The surface this nanobody covers on its target, a YCII-related domain-containing protein from Actinomycetes, spans a helix rich in acidic residues and alanines and the β-strands beside it. The structures and binding effects described here are plausible, but all are computed, not measured.

Target sequence: MKYVLLFVDTEQFAADLEAMSPADRDRAFERVDAWMAEHAGVIRGGSKLQGPHTATTVRLDAPEPIVTDGPFVEGKEVVSGYLEVDVADLDEALRMVRGWPGCPVVEIRPLES

Starting nanobody: ELQLVESGGGLVQAGGSLTVSCAASGFTGRVLFSGWSRQAPGKERELVAGINKNGKITYADTVKGRFTISRDNAKNTLYLQMNSLKPEDTAMYYCARLVRLGSGTWNVYDYWGQGTQVTVSG

Modelled complex:
């Protein structure tokens, strides 16, 4: 069964990342790589996203499109990356996410079909 | 172009041995995992064996003690030595890699080969 993992940064996590030395940042990437290597049999792909200030939002429910800078919802929790995973069920997805060494919030959403 | 090419499949009698190989080319970035999956007709694909970036090897319970995964980094080639083969080992065998592309960020991509057929008779 396929799920998307949405990785969500809090304000505190974003601040902690900004304060990291280059050496600490390298260690954090190694922990993420180790987690991905452990679960590699079920990972299908994904990416880390740039910050929400790089987003462009288009609203198509008006007679003409409305284009604004920034994310569609201005909030303190921000999606910063995603992975597609193919696991047996939600319990397996939850066990996988429990070991995630990065950001403090992960949303698990099943793919349609 | 990023490519994984499996070879070495064939017909073998139960109890026999076979080695399949996977040649990789065109890869740039960090290889997080290299492995073998298999798919029998009417069944879901299952991970058989893998080596992660730290050299940790894992096997499915169904093949443990019979199959050996190895790699030759100089030839960029992954191997699966299959001993004591059983009819239930009959499947298409796929080589796979999980790769992190880019420096200072992560884009993770799952690459697969076309597969090589292993058929165990008897």
């Amino acid at each position: 069964m396929k799920y998307v993992l949405l990785f969500v940064d809090t304000e505190q996590f974003a601040a902690d990342l900004e304060a990291m030395s280059p050496a600490d940042r390298d260690r954090a990437f190694e922990r993420v790589d180790a987690w991905m290597a452990e679960h590699a049999g079920v990972i299908r792909g994904g990416s880390k996203l740039q910050g929400p200030h790089t987003a462009t939002t288009v609203r198509l429910d008006a007679p003409e499109p409305i284009v604004t800078d920034g994310p569609f919802v201005e909030g303190k929790e921000v999606v910063s990356g995603y992975l597609e995973v193919d696991v047996a069920d939600l319990d397996e997805a939850l066990r996988m996410v429990r070991g995630w060494p990065g950001c403090p919030v992960v949303e698990i959403r099943p793919l349609e079909s | 172009e990023l490519q994984l090419v499996e070879s070495g499949g064939g017909l073998v009698q139960a109890g026999g041995s076979l080695t399949v190989s996977c040649a990789a080319s065109g890869f740039t970035g960090r290889v997080l995992f290299s492995g073998w999956s298999r798919q029998a007709p009417g069944k879901e694909r299952e991970l058989v064996a893998g080596i992660n970036k730290n050299g940790k090897i894992t096997y499915a319970d169904t093949v443990k003690g019979r199959f050996t995964i190895s790699r030759d980094n100089a030839k960029n080639t992954l191997y699966l030595q299959m001993n004591s083969l059983k009819p239930e080992d009959t499947a298409m065998y796929y080589c796979a890699r999980l790769v992190r592309l880019g420096s200072g960020t992560w884009n993770v991509y799952d690459y697969w080969g076309q597969g090589t057929q292993v058929t165990v008779s008897g």

Numbering runs sequentially along each chain, not by an antibody scheme. Each round makes substitutions in the parent, the best binder so far.

## Round 1: p.Phe33Leu

In the binder's CDR1, p.Phe33Leu replaces a ring that rests on target Ala40. Computed binding goes down. The variant cannot be placed reliably, perhaps because leucine covers this part of the helix less well than a flat ring.

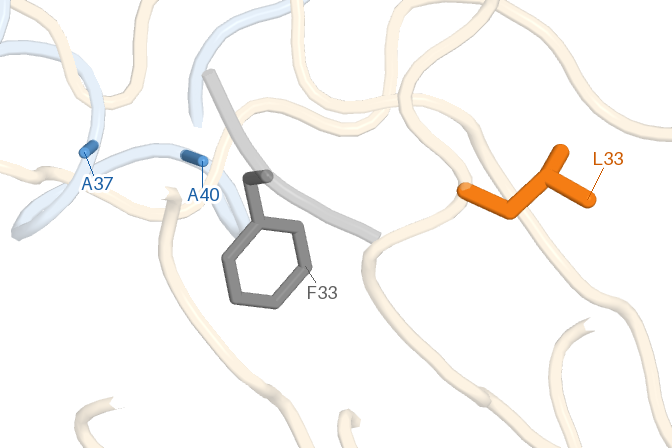
Binder p.Phe33Leu, overlaid on the parent's pose near target Ala37 and Ala40, with the old side chain gray, the new one orange and target residues blue. Only one of the repeated predictions is pictured each time, with dashes for its possible hydrogen bonds; the discussion ignores those that don't recur across predictions.

## Round 2: p.Thr105Tyr

CDR3's Thr105 only grazes target Phe29 and Lys48, and p.Thr105Tyr puts a much larger side chain there. Predicted affinity decreases. No dependable binding geometry emerges, so poor accommodation of the ring is only a guess.

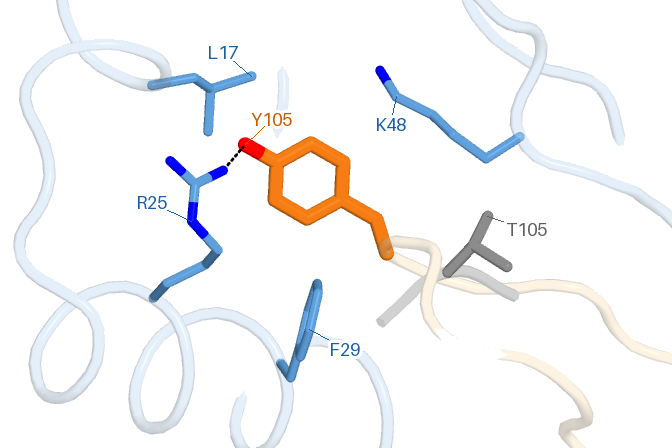
Binder p.Thr105Tyr among target Leu17, Arg25, Phe29 and Lys48.

## Round 3: p.Asp110Thr

With p.Asp110Thr, CDR3 gives up an aspartate that lies against target Arg44 and forms a salt bridge with it. Computed binding goes up, and this variant becomes the parent.

Thr110 still leans on target Arg44 and hydrogen-bonds to the backbone of Ile43 and Arg44, including a main-chain pairing with the latter. Binder Trp106 loses its backbone bond to target Lys48 but reaches Val32 and Trp100, while binder Asn107 settles against target Ser47. Threonine favors extended conformations and carries a short hydroxyl, which probably suits a strand edge better than a charge does.

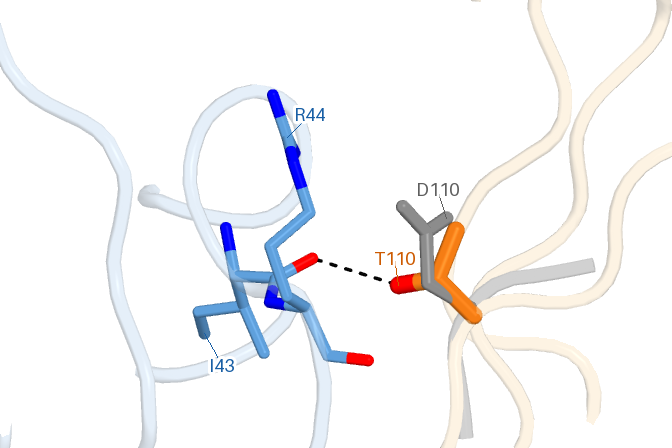
Binder p.Asp110Thr beside target Ile43 and Arg44.

## Round 4: p.Asn107Asp and p.Thr110Ile

Here p.Asn107Asp alters a CDR3 residue that touches target Ser47 and bonds to the Lys48 backbone, while p.Thr110Ile removes the hydroxyl beside target Ile43 and Arg44. The pair is less likely to bind, by the model.

Asp107 hydrogen-bonds to target Ser47 instead, and Ile110 touches target Arg44 without the backbone bonds. Binder Trp106 also loses target Trp100. Weaker attachment to the strand is a plausible cause, though either substitution could be responsible.

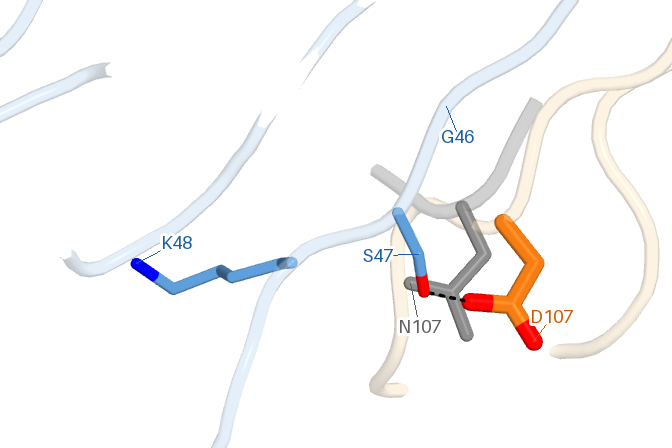
Binder p.Asn107Asp alongside target Gly46, Ser47 and Lys48.

## Round 5: p.Arg30Lys and p.Thr105Tyr

CDR1's Arg30 forms salt bridges with target Glu30 and Asp33. This round combines p.Arg30Lys with p.Thr105Tyr, at the fringe of target Phe29 and Lys48. The result is a decrease in predicted affinity.

Lys30 pairs only with target Asp33, and Tyr105 lies against target Lys48. Binder Trp106 regains its backbone bond to that lysine but loses target Tyr82 and Trp100. Since the tyrosine is unfavorable alone in round 2, the lysine need not be the cause.

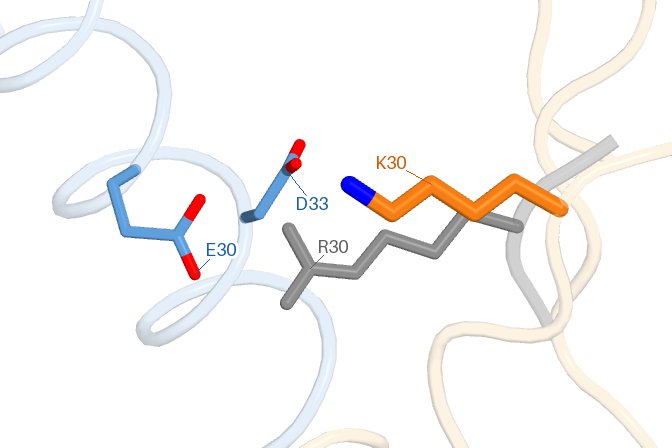
Binder p.Arg30Lys with target Glu30 and Asp33.

## Round 6: p.Arg100Tyr and p.Trp106Leu

In CDR3, p.Arg100Tyr removes a salt bridge to target Asp33, and p.Trp106Leu shrinks a residue nestled in a largely hydrophobic target patch that includes Phe7, Met36, Leu83 and Trp100. Computed binding drops.

The nanobody shifts. Tyr100 hydrogen-bonds to target Asp33 and touches Met36, while Leu106 covers less of the patch but pairs with the backbone of target Ser47. Binder Arg30 loses its salt bridges too. Reduced charge pairing and reduced packing may both contribute.

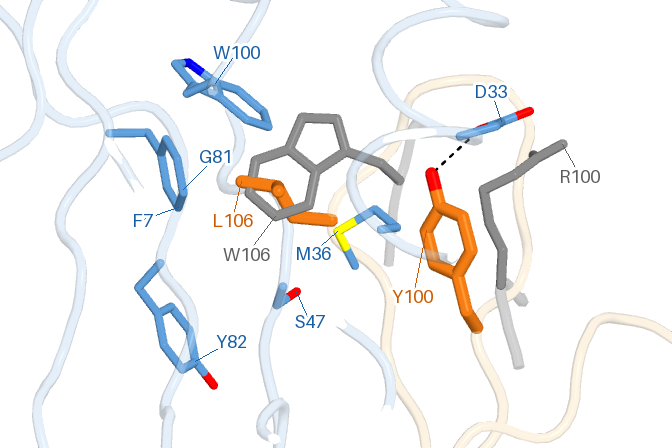
Binder p.Trp106Leu and p.Arg100Tyr amid target residues including Phe7, Asp33, Met36 and Ser47.

## Round 7: p.Leu98Val and p.Tyr109Leu

CDR3's Leu98 sits on target Ala40 and Ile43, whereas its Tyr109 just brushes target Arg44 and Gly45. With p.Leu98Val and p.Tyr109Leu together, predicted affinity decreases sharply. There is no trustworthy structure to inspect. Valine may be too short to reach leucine's partners, but this round cannot separate the substitutions.

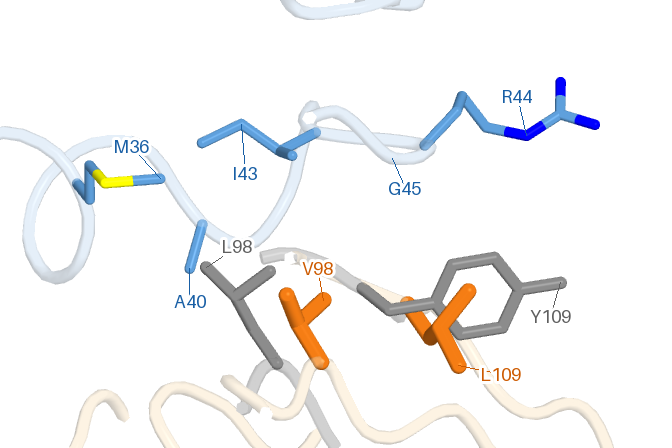
Binder p.Leu98Val and p.Tyr109Leu near target Met36, Ala40, Ile43, Arg44 and Gly45.

## Round 8: p.Leu32Lys

The substitution p.Leu32Lys puts a charge where a CDR1 leucine lies across target Asp33, Met36 and Ala37. By the model, this variant is far less likely to bind. Its placement is uncertain, but partly burying an amine probably costs more than the nearby aspartate can repay.

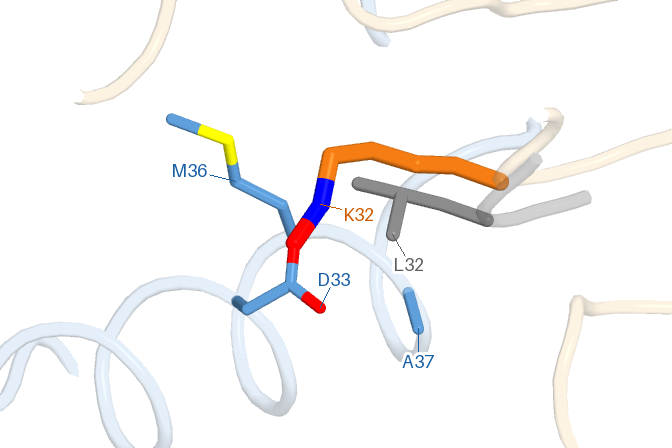
Binder p.Leu32Lys facing target Asp33, Met36 and Ala37.

## Round 9: p.Leu98Tyr

Next, p.Leu98Tyr enlarges the binder residue resting on target Ala40 and Ile43. Computed binding goes down steeply, and no convincing complex forms. A bulky ring with a polar tip may not fit a nonpolar space that accommodates leucine.

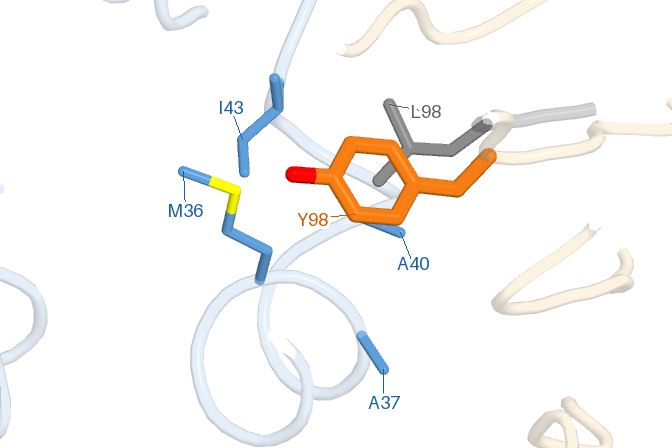
Binder p.Leu98Tyr near target Met36, Ala37, Ala40 and Ile43.

## Round 10: p.Arg30Asn and p.Arg100Leu

Together, p.Arg30Asn and p.Arg100Leu remove binder arginines that pair with target Asp33 and, in Arg30's case, also with target Glu30. A large decrease in predicted affinity follows. The binding mode is unresolved, but losing both positive charges opposite an acidic helix is a reasonable explanation.

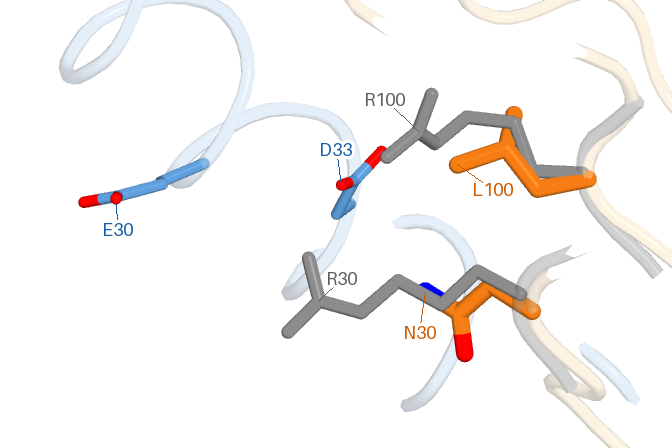
Binder p.Arg30Asn and p.Arg100Leu opposite target Glu30 and Asp33.

## Round 11: p.Trp106Ile and p.Tyr109Leu

This round pairs p.Trp106Ile, in the patch around target Phe7, Met36 and Leu83, with p.Tyr109Leu, where the tyrosine skims target Arg44 and Gly45. Computed binding goes up greatly, and both substitutions enter the parent.

Ile106 keeps the core of the patch and makes a main-chain hydrogen bond with target Ser47, while Leu109 remains peripheral. Binder Thr105 now rests on target Phe29, binder Asn52 bonds to the target's Ala37 backbone, and binder Lys53 pairs with target Asp33. In exchange, binder Arg30 loses its salt bridges and Leu32 leaves target Met36. A compact, β-branched residue may seat the loop better along the strand, but the gain belongs to the pair.

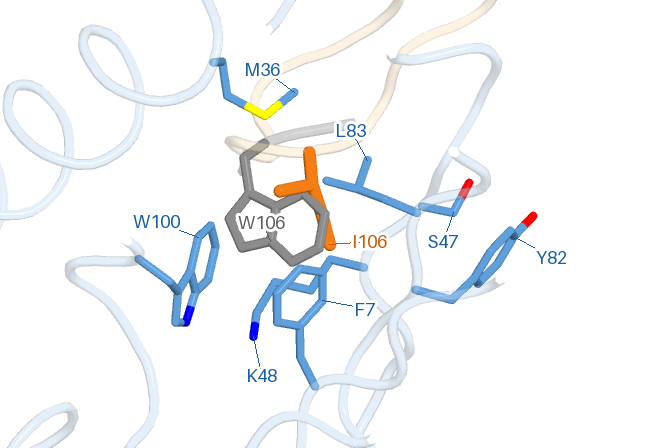
Binder p.Trp106Ile among target residues including Phe7, Met36, Ser47 and Leu83.

## Round 12: p.Asn52Trp and p.Thr110Glu

CDR2's Asn52 touches target Ala37 and bonds to its backbone, much as binder Thr110 does at target Arg44. A variant carrying p.Asn52Trp and p.Thr110Glu is much less likely to bind, by the model. It finds no well-defined position, possibly because larger side chains displace short polar ones that fit close to the target's main chain.

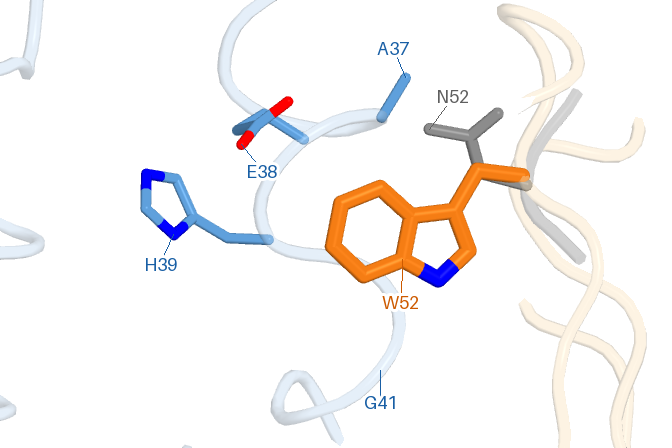
Binder p.Asn52Trp beside target Ala37, Glu38, His39 and Gly41.

## Round 13: p.Asn107Thr

Binder Asn107 hydrogen-bonds to the backbone of target Lys48, and p.Asn107Thr exchanges its amide for a hydroxyl. Predicted affinity falls a long way, leaving no reliable contacts to read. The bond may need the amide, since threonine is shorter and the aspartate of round 4 also lacks this contact.

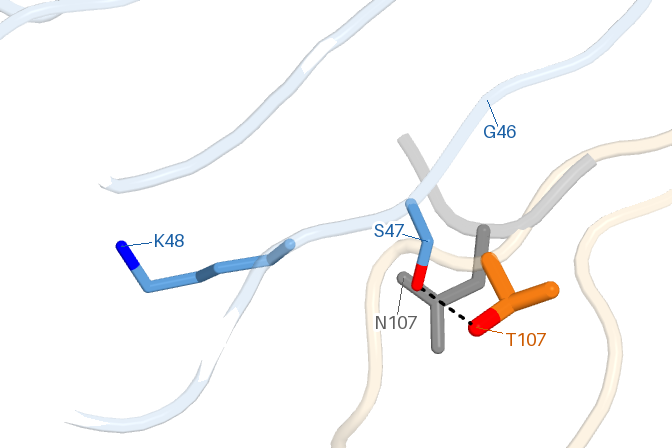
Binder p.Asn107Thr next to target Gly46, Ser47 and Lys48.

## Round 14: p.Thr110Met

With p.Thr110Met, a long, flexible side chain replaces the threonine bonded to the backbone of target Ile43 and Arg44. Computed binding goes down markedly.

Met110 retains the packing and main-chain pairing with target Arg44 but loses the bond to Ile43. New contacts from binder Lys53 to target Asp33 and binder Ile106 to target Tyr82 do not compensate. This suggests that threonine's hydroxyl and shape matter.

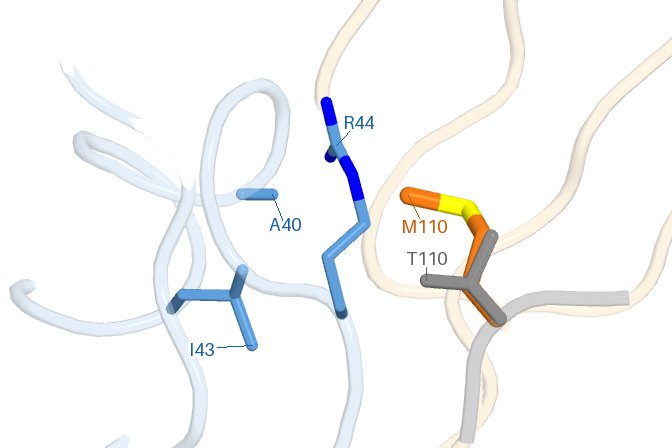
Binder p.Thr110Met with target Ala40, Ile43 and Arg44.

## Round 15: p.Lys53Arg

CDR2's Lys53 forms a salt bridge with target Asp33 and lies over Ala37, and p.Lys53Arg preserves its charge. Predicted affinity decreases. Arg53 keeps the bridge and presses against target Asp33 but leaves Ala37, so lysine's slimmer chain may follow the helix better.

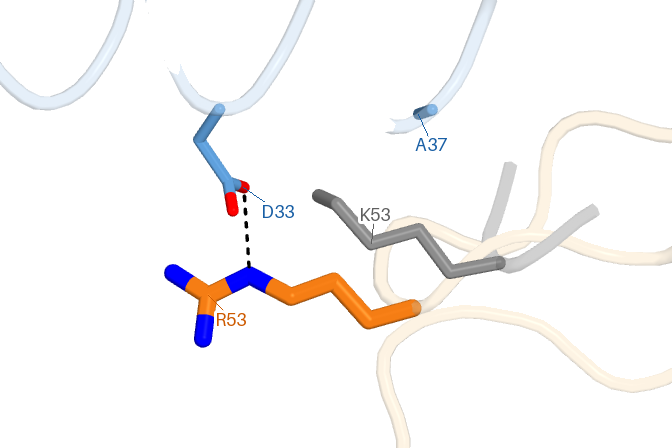
Binder p.Lys53Arg facing target Asp33 and Ala37.

## Round 16: p.Thr110Glu

Now p.Thr110Glu comes alone, placing an acid where threonine bonds to the backbone of target Ile43 and Arg44. The model makes binding far less likely and offers no credible arrangement. As with the original aspartate, a possible charge pair with target Arg44 seems a poor trade for backbone hydrogen bonds.

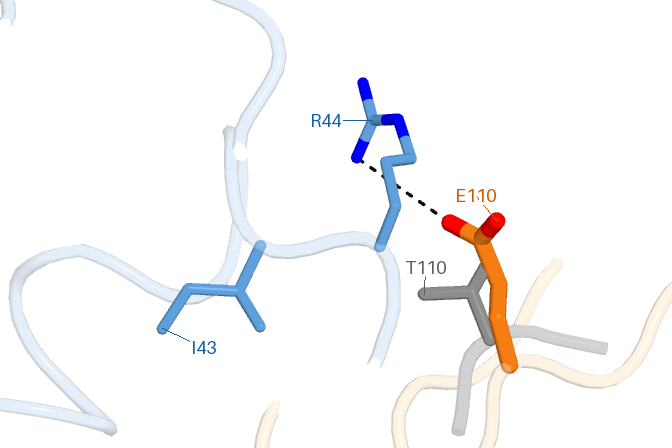
Binder p.Thr110Glu beside target Ile43 and Arg44.

## Round 17: p.Asn54Tyr

In CDR2, p.Asn54Tyr replaces an asparagine that hardly reaches target Ala37. Predicted affinity increases, and the substitution joins the parent.

Tyr54 lies over target Ala34 and Ala37 and hydrogen-bonds to Asp33. The small alanines probably leave a shallow platform for the ring, with the acid close enough for its hydroxyl.

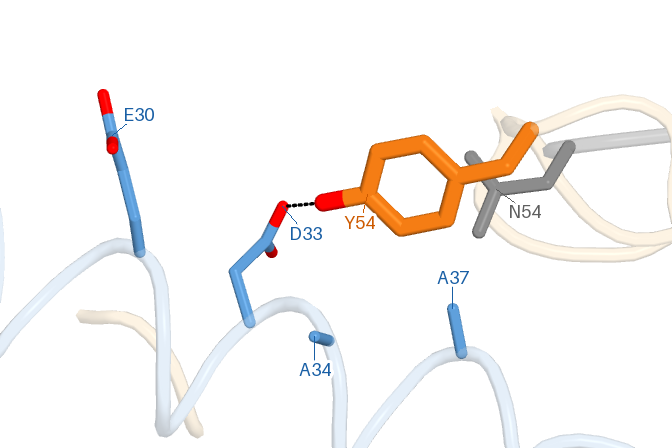
Binder p.Asn54Tyr near target Glu30, Asp33, Ala34 and Ala37.

## Round 18: p.Phe33Met

Binder Phe33 now covers target Ala40 and Gly41, and p.Phe33Met swaps its ring for a flexible chain. There is a steep drop in computed binding, with no settled pose. Taken with the leucine in round 1, this suggests that these small target residues call for a broad, rigid face as well as hydrophobicity.

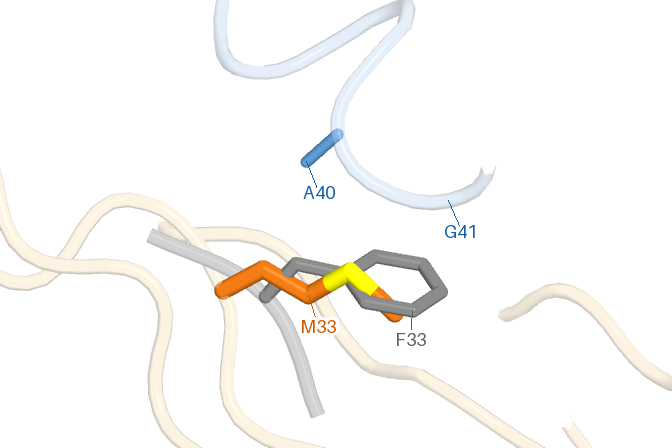
Binder p.Phe33Met by target Ala40 and Gly41.

## Round 19: p.Leu109Tyr

The substitution p.Leu109Tyr restores the starting residue where leucine makes only glancing contact with target Arg44 and Gly45. Predicted affinity decreases, so leucine stays.

Tyr109 is just as peripheral, and the contacts do not explain the difference. The reversal does suggest that leucine contributes to the gain in round 11, and that valine is the likelier culprit in round 7.

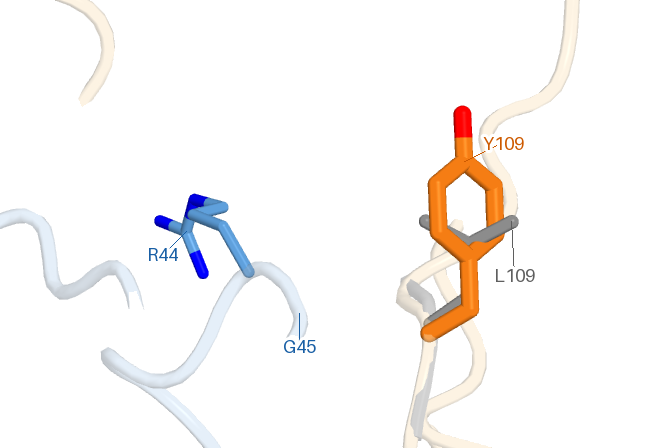
Binder p.Leu109Tyr alongside target Arg44 and Gly45.

## The resulting design

The best design carries p.Asn54Tyr, p.Trp106Ile, p.Tyr109Leu and p.Asp110Thr. Its predicted affinity is far above the starting nanobody's, and its interface is modelled with confidence.

Final sequence: ELQLVESGGGLVQAGGSLTVSCAASGFTGRVLFSGWSRQAPGKERELVAGINKYGKITYADTVKGRFTISRDNAKNTLYLQMNSLKPEDTAMYYCARLVRLGSGTINVLTYWGQGTQVTVSG

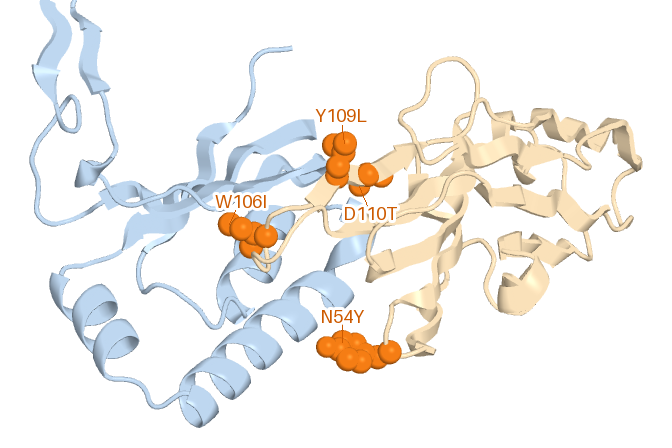
The whole final complex, with the target pale blue, the binder pale orange and side chains that differ from the start as orange spheres.

## What this target wants

Along the target strand from Arg44 to Lys48, and at neighboring Ile43, the predictions favor backbone hydrogen bonds, supplied by binder Ile106, Asn107, Val108 and Thr110. Asparagine at 107 and threonine at 110 outperform every alternative tried. For nonpolar packing, the favored design sets binder Ile106 against target Phe7, Met36 and Leu83, and binder Leu98 against target Ala40 and Ile43. Leucine is also preferred to tyrosine at binder position 109, despite little contact.

On the helix, the predictions favor aromatic rings over small residues: binder Phe33 on target Ala40 and Gly41, and binder Tyr54 on target Ala34 and Ala37, with binder Asn52 bonding to the backbone nearby. Positive charges meet the acids, with binder Lys53 and Arg100 at target Asp33 and binder Lys56 at target Glu38.

On the binder, they argue against lysine at 32, losing the ring at 33, arginine at 53, resizing 98, tyrosine at 105 and stripping positive charge from the side facing the helix. They also disfavor long or acidic side chains at 110, however inviting a salt bridge to target Arg44 may look.